# Designing an antibody Fv against cobalamin adenosyltransferase

The target is bacterial cobalamin adenosyltransferase: MTKTVQQTTLHWEAALTVARGALLKGQELGIRVAVAVMDRGGNLLAFARDPGAPFHSAKIAEDKATTSAGFGLPTKQWWPVLEGMNSPGLLAGIAAVPRMVVFGGGVPVYVGQDCIAGVGVSGGSEEEDEICARAGLAAAGLTADPG

The starting Fv, numbered sequentially along each chain, is: VH: EVQLQESGPSLVKPSQTLSLTCSVTGDSKTSGHWSWIRKFPGNKLEYMGYITSNGLIYYHPSLKSRISITRDTSKNQHYLQLSSVTTEDTATYYCANWSLDYWGEGTLVTVSA VL: DIVLTQSPATLSVTPGDSVSLSCRASQSILEFLHWYQQKSHESPRLLIKYTTTLHSGIPSRFSGSGSGTDFTLSINSVETEDFGMYFCQQDKDAPDTFGGGTKLEIK

The predicted pose of the binder on its target:
Amino acid sequence: MTKTVQQTTLHWEAALTVARGALLKGQELGIRVAVAVMDRGGNLLAFARDPGAPFHSAKIAEDKATTSAGFGLPTKQWWPVLEGMNSPGLLAGIAAVPRMVVFGGGVPVYVGQDCIAGVGVSGGSEEEDEICARAGLAAAGLTADPG
Amino acid sequence: EVQLQESGPSLVKPSQTLSLTCSVTGDSKTSGHWSWIRKFPGNKLEYMGYITSNGLIYYHPSLKSRISITRDTSKNQHYLQLSSVTTEDTATYYCANWSLDYWGEGTLVTVSA
Amino acid sequence: DIVLTQSPATLSVTPGDSVSLSCRASQSILEFLHWYQQKSHESPRLLIKYTTTLHSGIPSRFSGSGSGTDFTLSINSVETEDFGMYFCQQDKDAPDTFGGGTKLEIK
């Protein structure tokens, strides 16, 4: 019986590069964002916030990062999946689950087939937030796509 | 390198269920996220749906009442079923990974009496 | 559904020519636009993700540009292996949709 596993996680220096890159993309787009990079355990690796970002954006960015790291999918994918499930109990309840975000702006981080982290951005539209997150990954030479 | 291959009948009668298998081989140590796409005569591509590594499923809304995507992780296979087919379902069917950078060879399915 | 309209439907060129293929979205898709090549009797091959990002293994003569609703795939100095169909695809909003394709053929 296997009793332990090894897990790859994101180095803190790369996480900071991601956060900075996402913030800089927000400035380019003319929006003010908060950016969080989280590991698979929901631990914060890096955080950056434009002082002009809305107050709630910090926590939302963390939750987007956590959701995407936990499920290995961009957070925007949840809504189409939920619509297809035809489960009124799940639709009504999902918003009450702590740290769960089912709208765009969070993306996973992959090395090969392994999801090792998540990036969340909040402060613009869902689409703009995702663009910032992906730009942050590009700045660090990372990808949101399974290999 | 991941390789994908579609298999199943090439001819299906109207009102029957179209059933296809996608077999995943190569360096596939983990279950991935898998998609089905079809290409109609005239080069029109339609994204049909996906299944994720943790079992979440998305279906194209126009197909929702007729489509089923399932998997068997022990066999490294995933499956497409499309019920109540008509001649308008005649197409080449592809499986692909979620990022759409690995595609199977495609299999032509003709729906005719 | 977001409609992607590709033009021209067919483009006839001589190897060595440089070409541009157009994809227009029915509404803004920001940068969520991807390009594929499909040669005769082959499966689609990813060329470019997110408007400008060249996929691994794709020659540098391919490039993408645009944003919002107007997108362009450019091929600098077409080679004989480049002839075939080209499709754009968007994933901003579900369902994902594809353009109708542009056929690049030898003159």
């Amino acid at each position: 019986m296997t009793k332990t596993v090894q897990q790859t996680t994101l180095h803190w220096e790369a996480a900071l590069t991601v956060a900075r890159g996402a913030l800089l993309k927000g400035q380019e787009l003319g929006i003010r964002v908060a950016v969080a990079v989280m590991d698979r355990g929901g631990n914060l690796l890096a955080f950056a916030r434009d002082p002009g970002a809305p107050f709630h954006s910090a926590k939302i960015a963390e939750d987007k990062a956590t959701t995407s790291a936990g499920f290995g999918l961009p957070t925007k994918q949840w809504w189409p999946v939920l619509e297809g499930m035809n489960s009124p109990g799940l639709l009504a309840g999902i918003a009450a689950v702590p740290r769960m975000v089912v709208f765009g702006g969070g993306v996973p981080v992959y090395v090969g087939q392994d999801c090792i982290a998540g990036v969340g951005v909040s402060g613009g539209s869902e689409e703009e937030d995702e663009i910032c997150a992906r730009a942050g990954l590009a700045a660090a030479g990372l990808t949101a796509d399974p290999g | 390198e991941v390789q994908l291959q579609e298999s199943g009948p090439s001819l299906v009668k109207p009102s029957q269920t179209l059933s296809l298998t996608c077999s995943v081989t190569g360096d596939s140590k983990t279950s991935g996220h898998w998609s089905w796409i079809r290409k109609f005569p005239g080069n029109k591509l339609e994204y049909m749906g996906y299944i994720t590594s943790n079992g979440l499923i998305y279906y194209h809304p126009s197909l929702k009442s007729r489509i089923s995507i399932t998997r068997d992780t022990s066999k490294n296979q995933h499956y497409l079923q499309l019920s109540s087919v008509t001649t308008e379902d005649t197409a080449t069917y592809y499986c692909a990974n979620w990022s759409l950078d690995y595609w199977g060879e495609g299999t032509l399915v003709t729906v005719s009496a | 559904d977001i409609v992607l309209t590709q033009s021209p439907a067919t483009l006839s060129v001589t190897p060595g020519d440089s070409v541009s293929l157009s994809c227009r979205a029915s509404q803004s898709i920001l940068e969520f636009l991807h390009w594929y090549q499909q040669k005769s009797h082959e499966s689609p091959r990813l060329l470019i993700k997110y408007t400008t990002t060249l996929h691994s293994g794709i020659p540098s003569r391919f490039s993408g540009s645009g944003s919002g609703t107007d997108f362009t795939l450019s091929i600098n100095s077409v080679e004989t292996e480049d002839f075939g169909m080209y499709f754009c695809q968007q994933d901003k909003d579900a369902p994902d949709t594809f353009g109708g394709g542009t056929k690049l053929e030898i003159k």

Every structure and every verdict on binding here comes from computation, not experiment.

## Light-chain F32H

What happens when histidine replaces light-chain Phe32 in CDR-L1? The predicted effect is strongly negative. Phe32 rests against Glu127, Glu130 and Ile131 on a target helix, whereas the mutant cannot be placed reliably on the target. A smaller, more polar ring probably covers Ile131 and the glutamates' carbon stems less well. The starting design remains the incumbent.

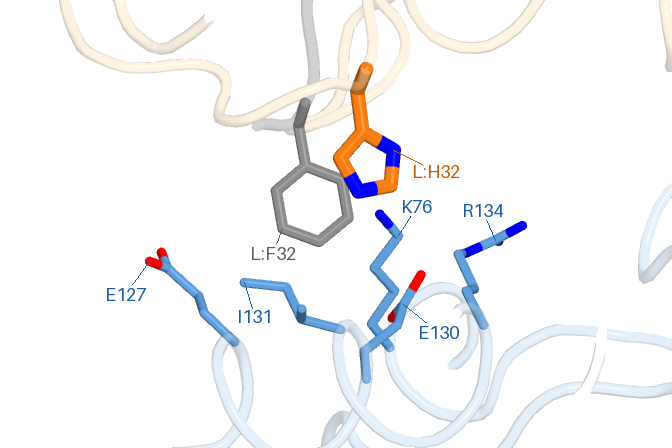
Light-chain F32H is shown near target Glu127, Glu130 and Ile131, with the old side chain gray, the new one orange and target residues blue. Only one of the repeated predictions is pictured each time, with dashes for its possible hydrogen bonds; the discussion ignores those that don't recur across predictions.

## Heavy-chain Y50D and L56F

How does CDR-H2 respond to aspartate at 50 and phenylalanine at 56? The predicted effect is negative and large, so neither is kept. Heavy-chain Tyr50 hydrogen-bonds to target Gln77 and touches Val81, while Leu56 lies against target Trp78. The mutant has no trustworthy binding pose. A short, charged aspartate may suit this greasy patch poorly, or phenylalanine may crowd it, but the pair cannot be separated.

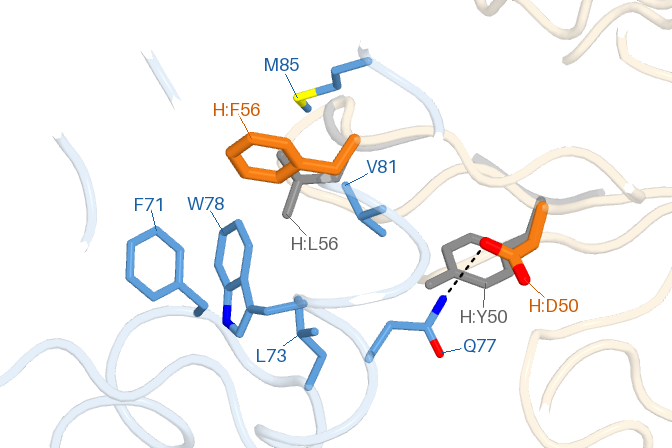
Heavy-chain Y50D and L56F appear with target Leu73, Gln77, Trp78 and Val81.

## Heavy-chain H33V

Can valine stand in for His33 in CDR-H1? This change has a sharply negative predicted effect and is dropped. Heavy-chain His33 hydrogen-bonds to the backbone of target Gly72, and without it the modelled complex becomes uncertain. Valine lacks both the ring's reach and its polar nitrogens, and either loss could matter.

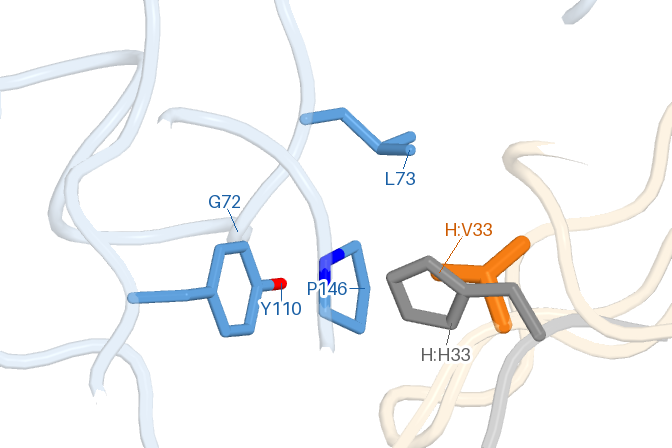
Heavy-chain H33V is drawn beside target Gly72, Leu73, Tyr110 and Pro146.

## Heavy-chain N54H and I57L

What comes of histidine at 54 and leucine at 57, both in CDR-H2? The predicted effect is neutral, and the incumbent stays. Heavy-chain Asn54 only grazes target Phe71, and histidine settles more fully against that ring. At 57, isoleucine and leucine alike just brush target Val81. The added ring contact brings no evident net benefit.

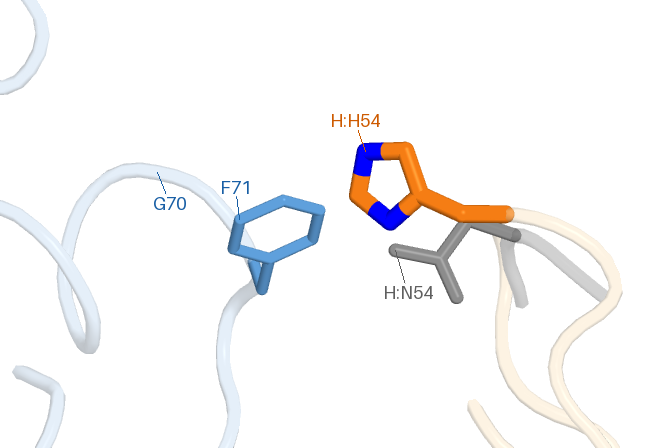
Heavy-chain N54H is shown with target Gly70 and Phe71.

## Heavy-chain Y102H and light-chain F32R

How does a mutant fare with histidine at 102 in CDR-H3 and arginine at 32 in CDR-L1? Its predicted effect is heavily negative, and it is set aside. Heavy-chain Tyr102 had only a faint contact with target Gly147, which histidine does not hold. Light-chain Arg32 trades phenylalanine's packing for a salt bridge to target Glu130, but brings its positive charge near target Lys76 and Arg134.

Nearby, light-chain Glu31 leaves target Ile131, and light-chain Tyr50 switches its hydrogen bond from target Arg134 to Asp145. Lost packing and repulsion at 32 are plausible causes, though the heavy-chain change may contribute.

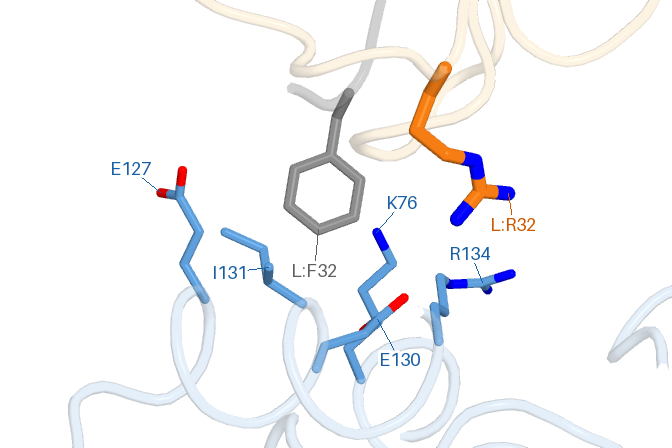
Light-chain F32R sits among target Lys76, Glu127, Glu130, Ile131 and Arg134.

## Heavy-chain G55N and W98Y

What follows from asparagine at 55 in CDR-H2 and tyrosine at 98 in CDR-H3? The predicted effect is positive, and this mutant becomes the incumbent, carrying both changes forward. Heavy-chain position 55 has no lasting target contact before or after. Trp98 lay against target Leu73, Pro74 and Gln77; the smaller Tyr98 keeps Leu73 and exchanges the others for Pro146.

Heavy-chain His33 also moves onto target Pro146, giving up its bond to Gly72. Heavy-chain Ser99 stops leaning on target Asp145 and hydrogen-bonds to the Pro146 backbone. A better fit around this proline may explain the gain, but Asn55 could also help by shaping its loop.

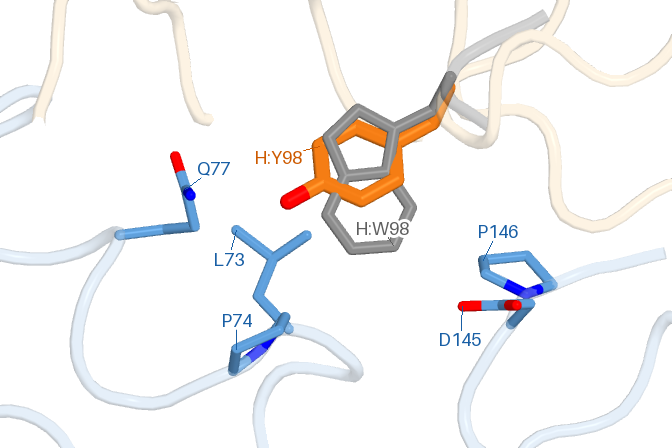
Heavy-chain W98Y appears with target Leu73, Pro74, Gln77 and Pro146.

## Heavy-chain K29R and T52I

What do arginine at 29 in CDR-H1 and isoleucine at 52 in CDR-H2 do? Together their predicted effect is negative, so the incumbent stands. Heavy-chain Arg29 keeps lysine's contact with target Gln113 and adds a salt bridge to Asp114. Ile52 touches target Leu73, as threonine did.

Elsewhere in the heavy chain, His33 gains packing with target Tyr110 and Asn54 bonds to the target Phe71 backbone, while Tyr50 loses packing with target Gln77. These contacts do not clearly explain the decline.

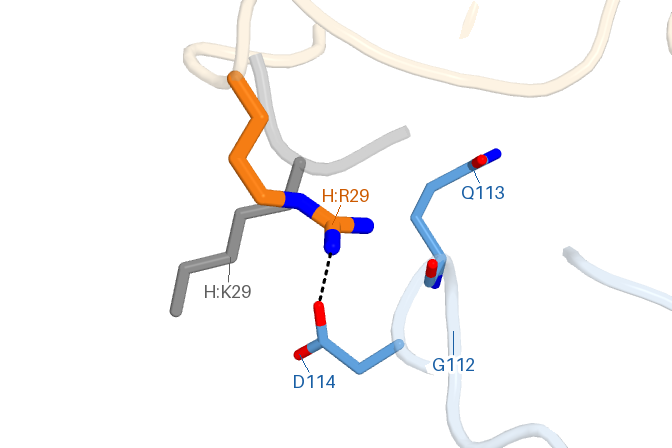
Heavy-chain K29R is drawn near target Gln113 and Asp114.

## Light-chain K92R

Does it matter whether lysine or arginine occupies 92 in CDR-L3? The predicted effect is negligible, and lysine stays. Both light-chain residues lie against target Glu127 and form a salt bridge with it, suggesting that either long, positive side chain can do this job.

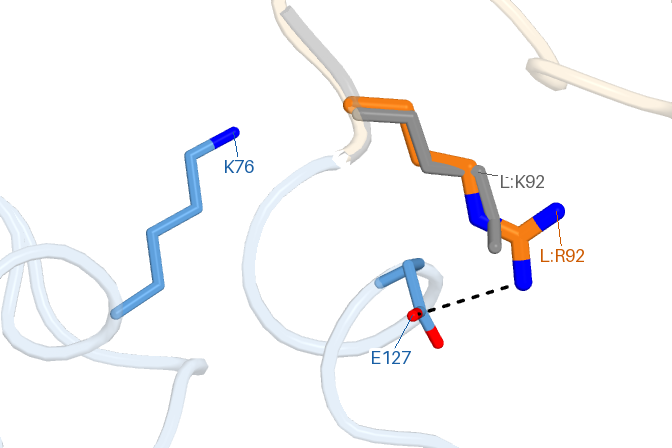
Light-chain K92R is shown with target Lys76 and Glu127.

## Light-chain L30Y

What is the result of tyrosine in place of Leu30 in CDR-L1? A strongly positive predicted effect makes this mutant the incumbent. Light-chain Tyr30 touches the same target residues as leucine, Glu127 and Ile131, and the gain comes even though heavy-chain Tyr50 loses packing with target Gln77. The broad ring probably covers this helix surface more fully, while its hydroxyl tolerates the polar surroundings.

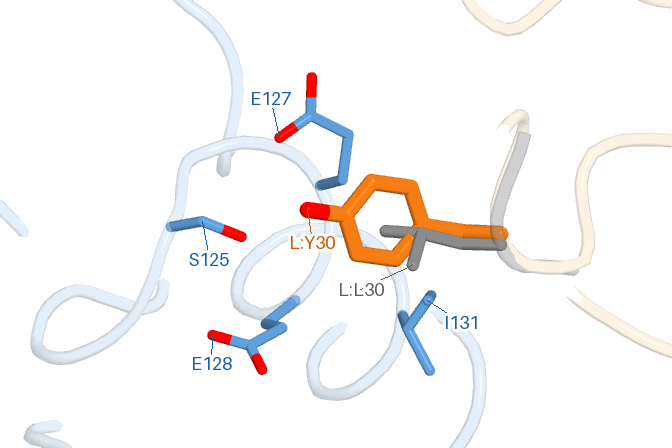
Light-chain L30Y appears beside target Ser125, Glu127, Glu128 and Ile131.

## Heavy-chain H33W and light-chain F32K

What if tryptophan takes 33 in CDR-H1 and lysine takes 32 in CDR-L1? The predicted effect is severely negative, and both are discarded. In the incumbent, heavy-chain His33 hydrogen-bonds to target Tyr110 and rests on Pro146, while light-chain Phe32 covers target Glu127, Glu130 and Ile131. No dependable pose emerges for the mutant. Tryptophan may be too bulky, and lysine removes a ring while adding charge near basic target residues. Either could be responsible.

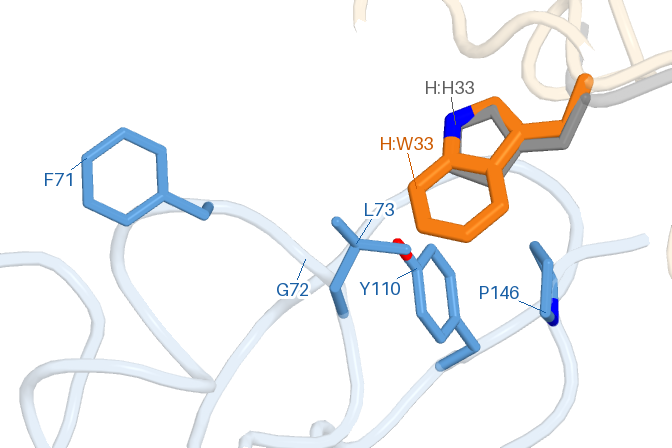
Heavy-chain H33W is shown among target Gly72, Leu73, Tyr110 and Pro146.

## Light-chain Y30S and T52K

How do serine at 30 in CDR-L1 and lysine at 52 in CDR-L2 compare with the incumbent? Their predicted effect is negative, and Tyr30 and Thr52 are retained. Light-chain Ser30 scarcely reaches target Glu127 and Ile131, which tyrosine covered. Neither residue at light-chain 52 holds a target contact. Lost coverage at 30 is the likelier cause, consistent with tyrosine's advantage over leucine, although serine is not tested alone.

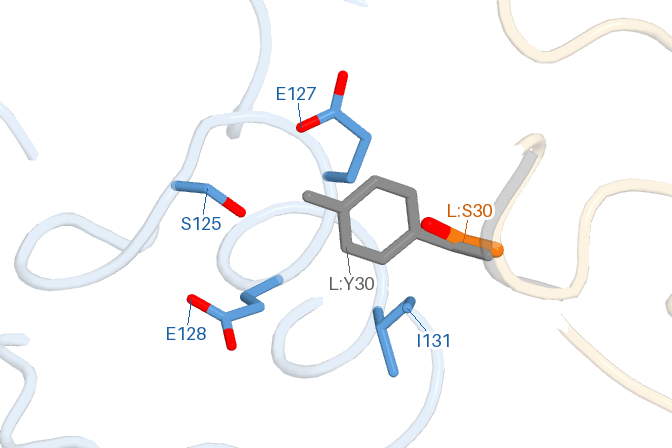
Light-chain Y30S is drawn with target Glu127 and Ile131.

## Heavy-chain T30P

What does proline do at 30 in CDR-H1? Its predicted effect is essentially nil, and threonine is kept. Heavy-chain Thr30 only skims target Gln113 and Gly147, and proline makes no steady contact. There appears to be little to lose at this edge of the interface.

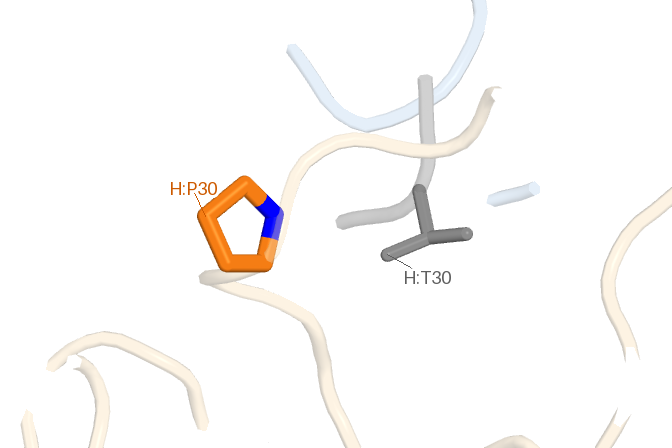
Heavy-chain T30P is shown with the old binder overlaid on the new pose and no target residue near enough to draw.

## Light-chain D91A

What happens when alanine replaces Asp91 in CDR-L3? The predicted effect is neutral, leaving the incumbent in place. Light-chain residue 91 hydrogen-bonds to target Lys76 through its own backbone, so alanine preserves the bond, which probably explains the tolerance. Heavy-chain Tyr102 loses its contact with target Gly147 at no apparent cost.

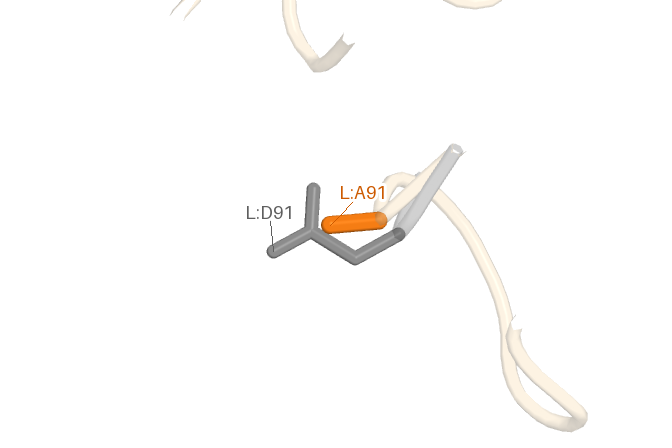
Light-chain D91A is shown with no target residue within drawing range.

## Heavy-chain S31E

How does glutamate perform at 31 in CDR-H1? The predicted effect is close to none, and serine remains. Heavy-chain Ser31 touches target Pro146 and hydrogen-bonds to the Gly147 backbone through both its side chain and its backbone. Glutamate gives these up and merely brushes target Gln113. The contacts do not explain why this costs so little, though bonds to a flexible chain end may be worth little.

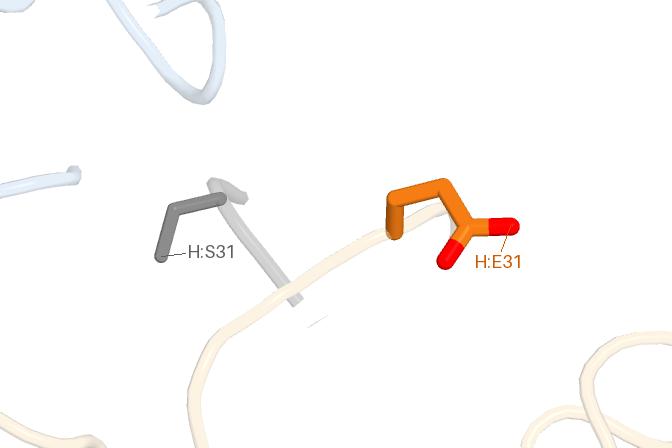
Heavy-chain S31E is shown with the old binder superimposed on the new pose and no target residue close enough to include.

## The final design and what the target wants

The best design carries heavy-chain G55N and W98Y and light-chain L30Y. Its interface is modelled with confidence, and its predicted binding is far better than that of the start.

Its sequence is: VH: EVQLQESGPSLVKPSQTLSLTCSVTGDSKTSGHWSWIRKFPGNKLEYMGYITSNNLIYYHPSLKSRISITRDTSKNQHYLQLSSVTTEDTATYYCANYSLDYWGEGTLVTVSA VL: DIVLTQSPATLSVTPGDSVSLSCRASQSIYEFLHWYQQKSHESPRLLIKYTTTLHSGIPSRFSGSGSGTDFTLSINSVETEDFGMYFCQQDKDAPDTFGGGTKLEIK

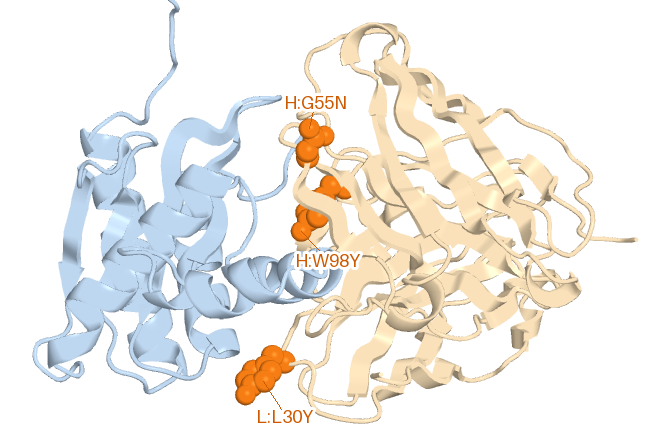
The whole final complex shows the target in pale blue, the binder in pale orange and side chains that differ from the start as orange spheres.

The predictions favor aromatic rings at light-chain 30 and 32, covering the target helix around Glu127 and Ile131. Tyrosine does best of the residues tried at 30, and every mutant lacking Phe32 fares far worse. Lysine or arginine at light-chain 92 pairs with target Glu127, while light-chain 91 contributes through its backbone.

In the heavy chain, they favor His33 between target Tyr110 and Pro146, and Tyr98, tested only alongside Asn55, against target Leu73 and Pro146. Heavy-chain Tyr50 and Leu56 are best kept on the largely hydrophobic patch of target Leu73, Trp78 and Val81, although they are only changed together.

The predictions argue against a small residue at light-chain 30, a polar or positive one at light-chain 32, and valine or possibly tryptophan at heavy-chain 33. Covering the target's nonpolar surfaces appears to matter more than adding salt bridges.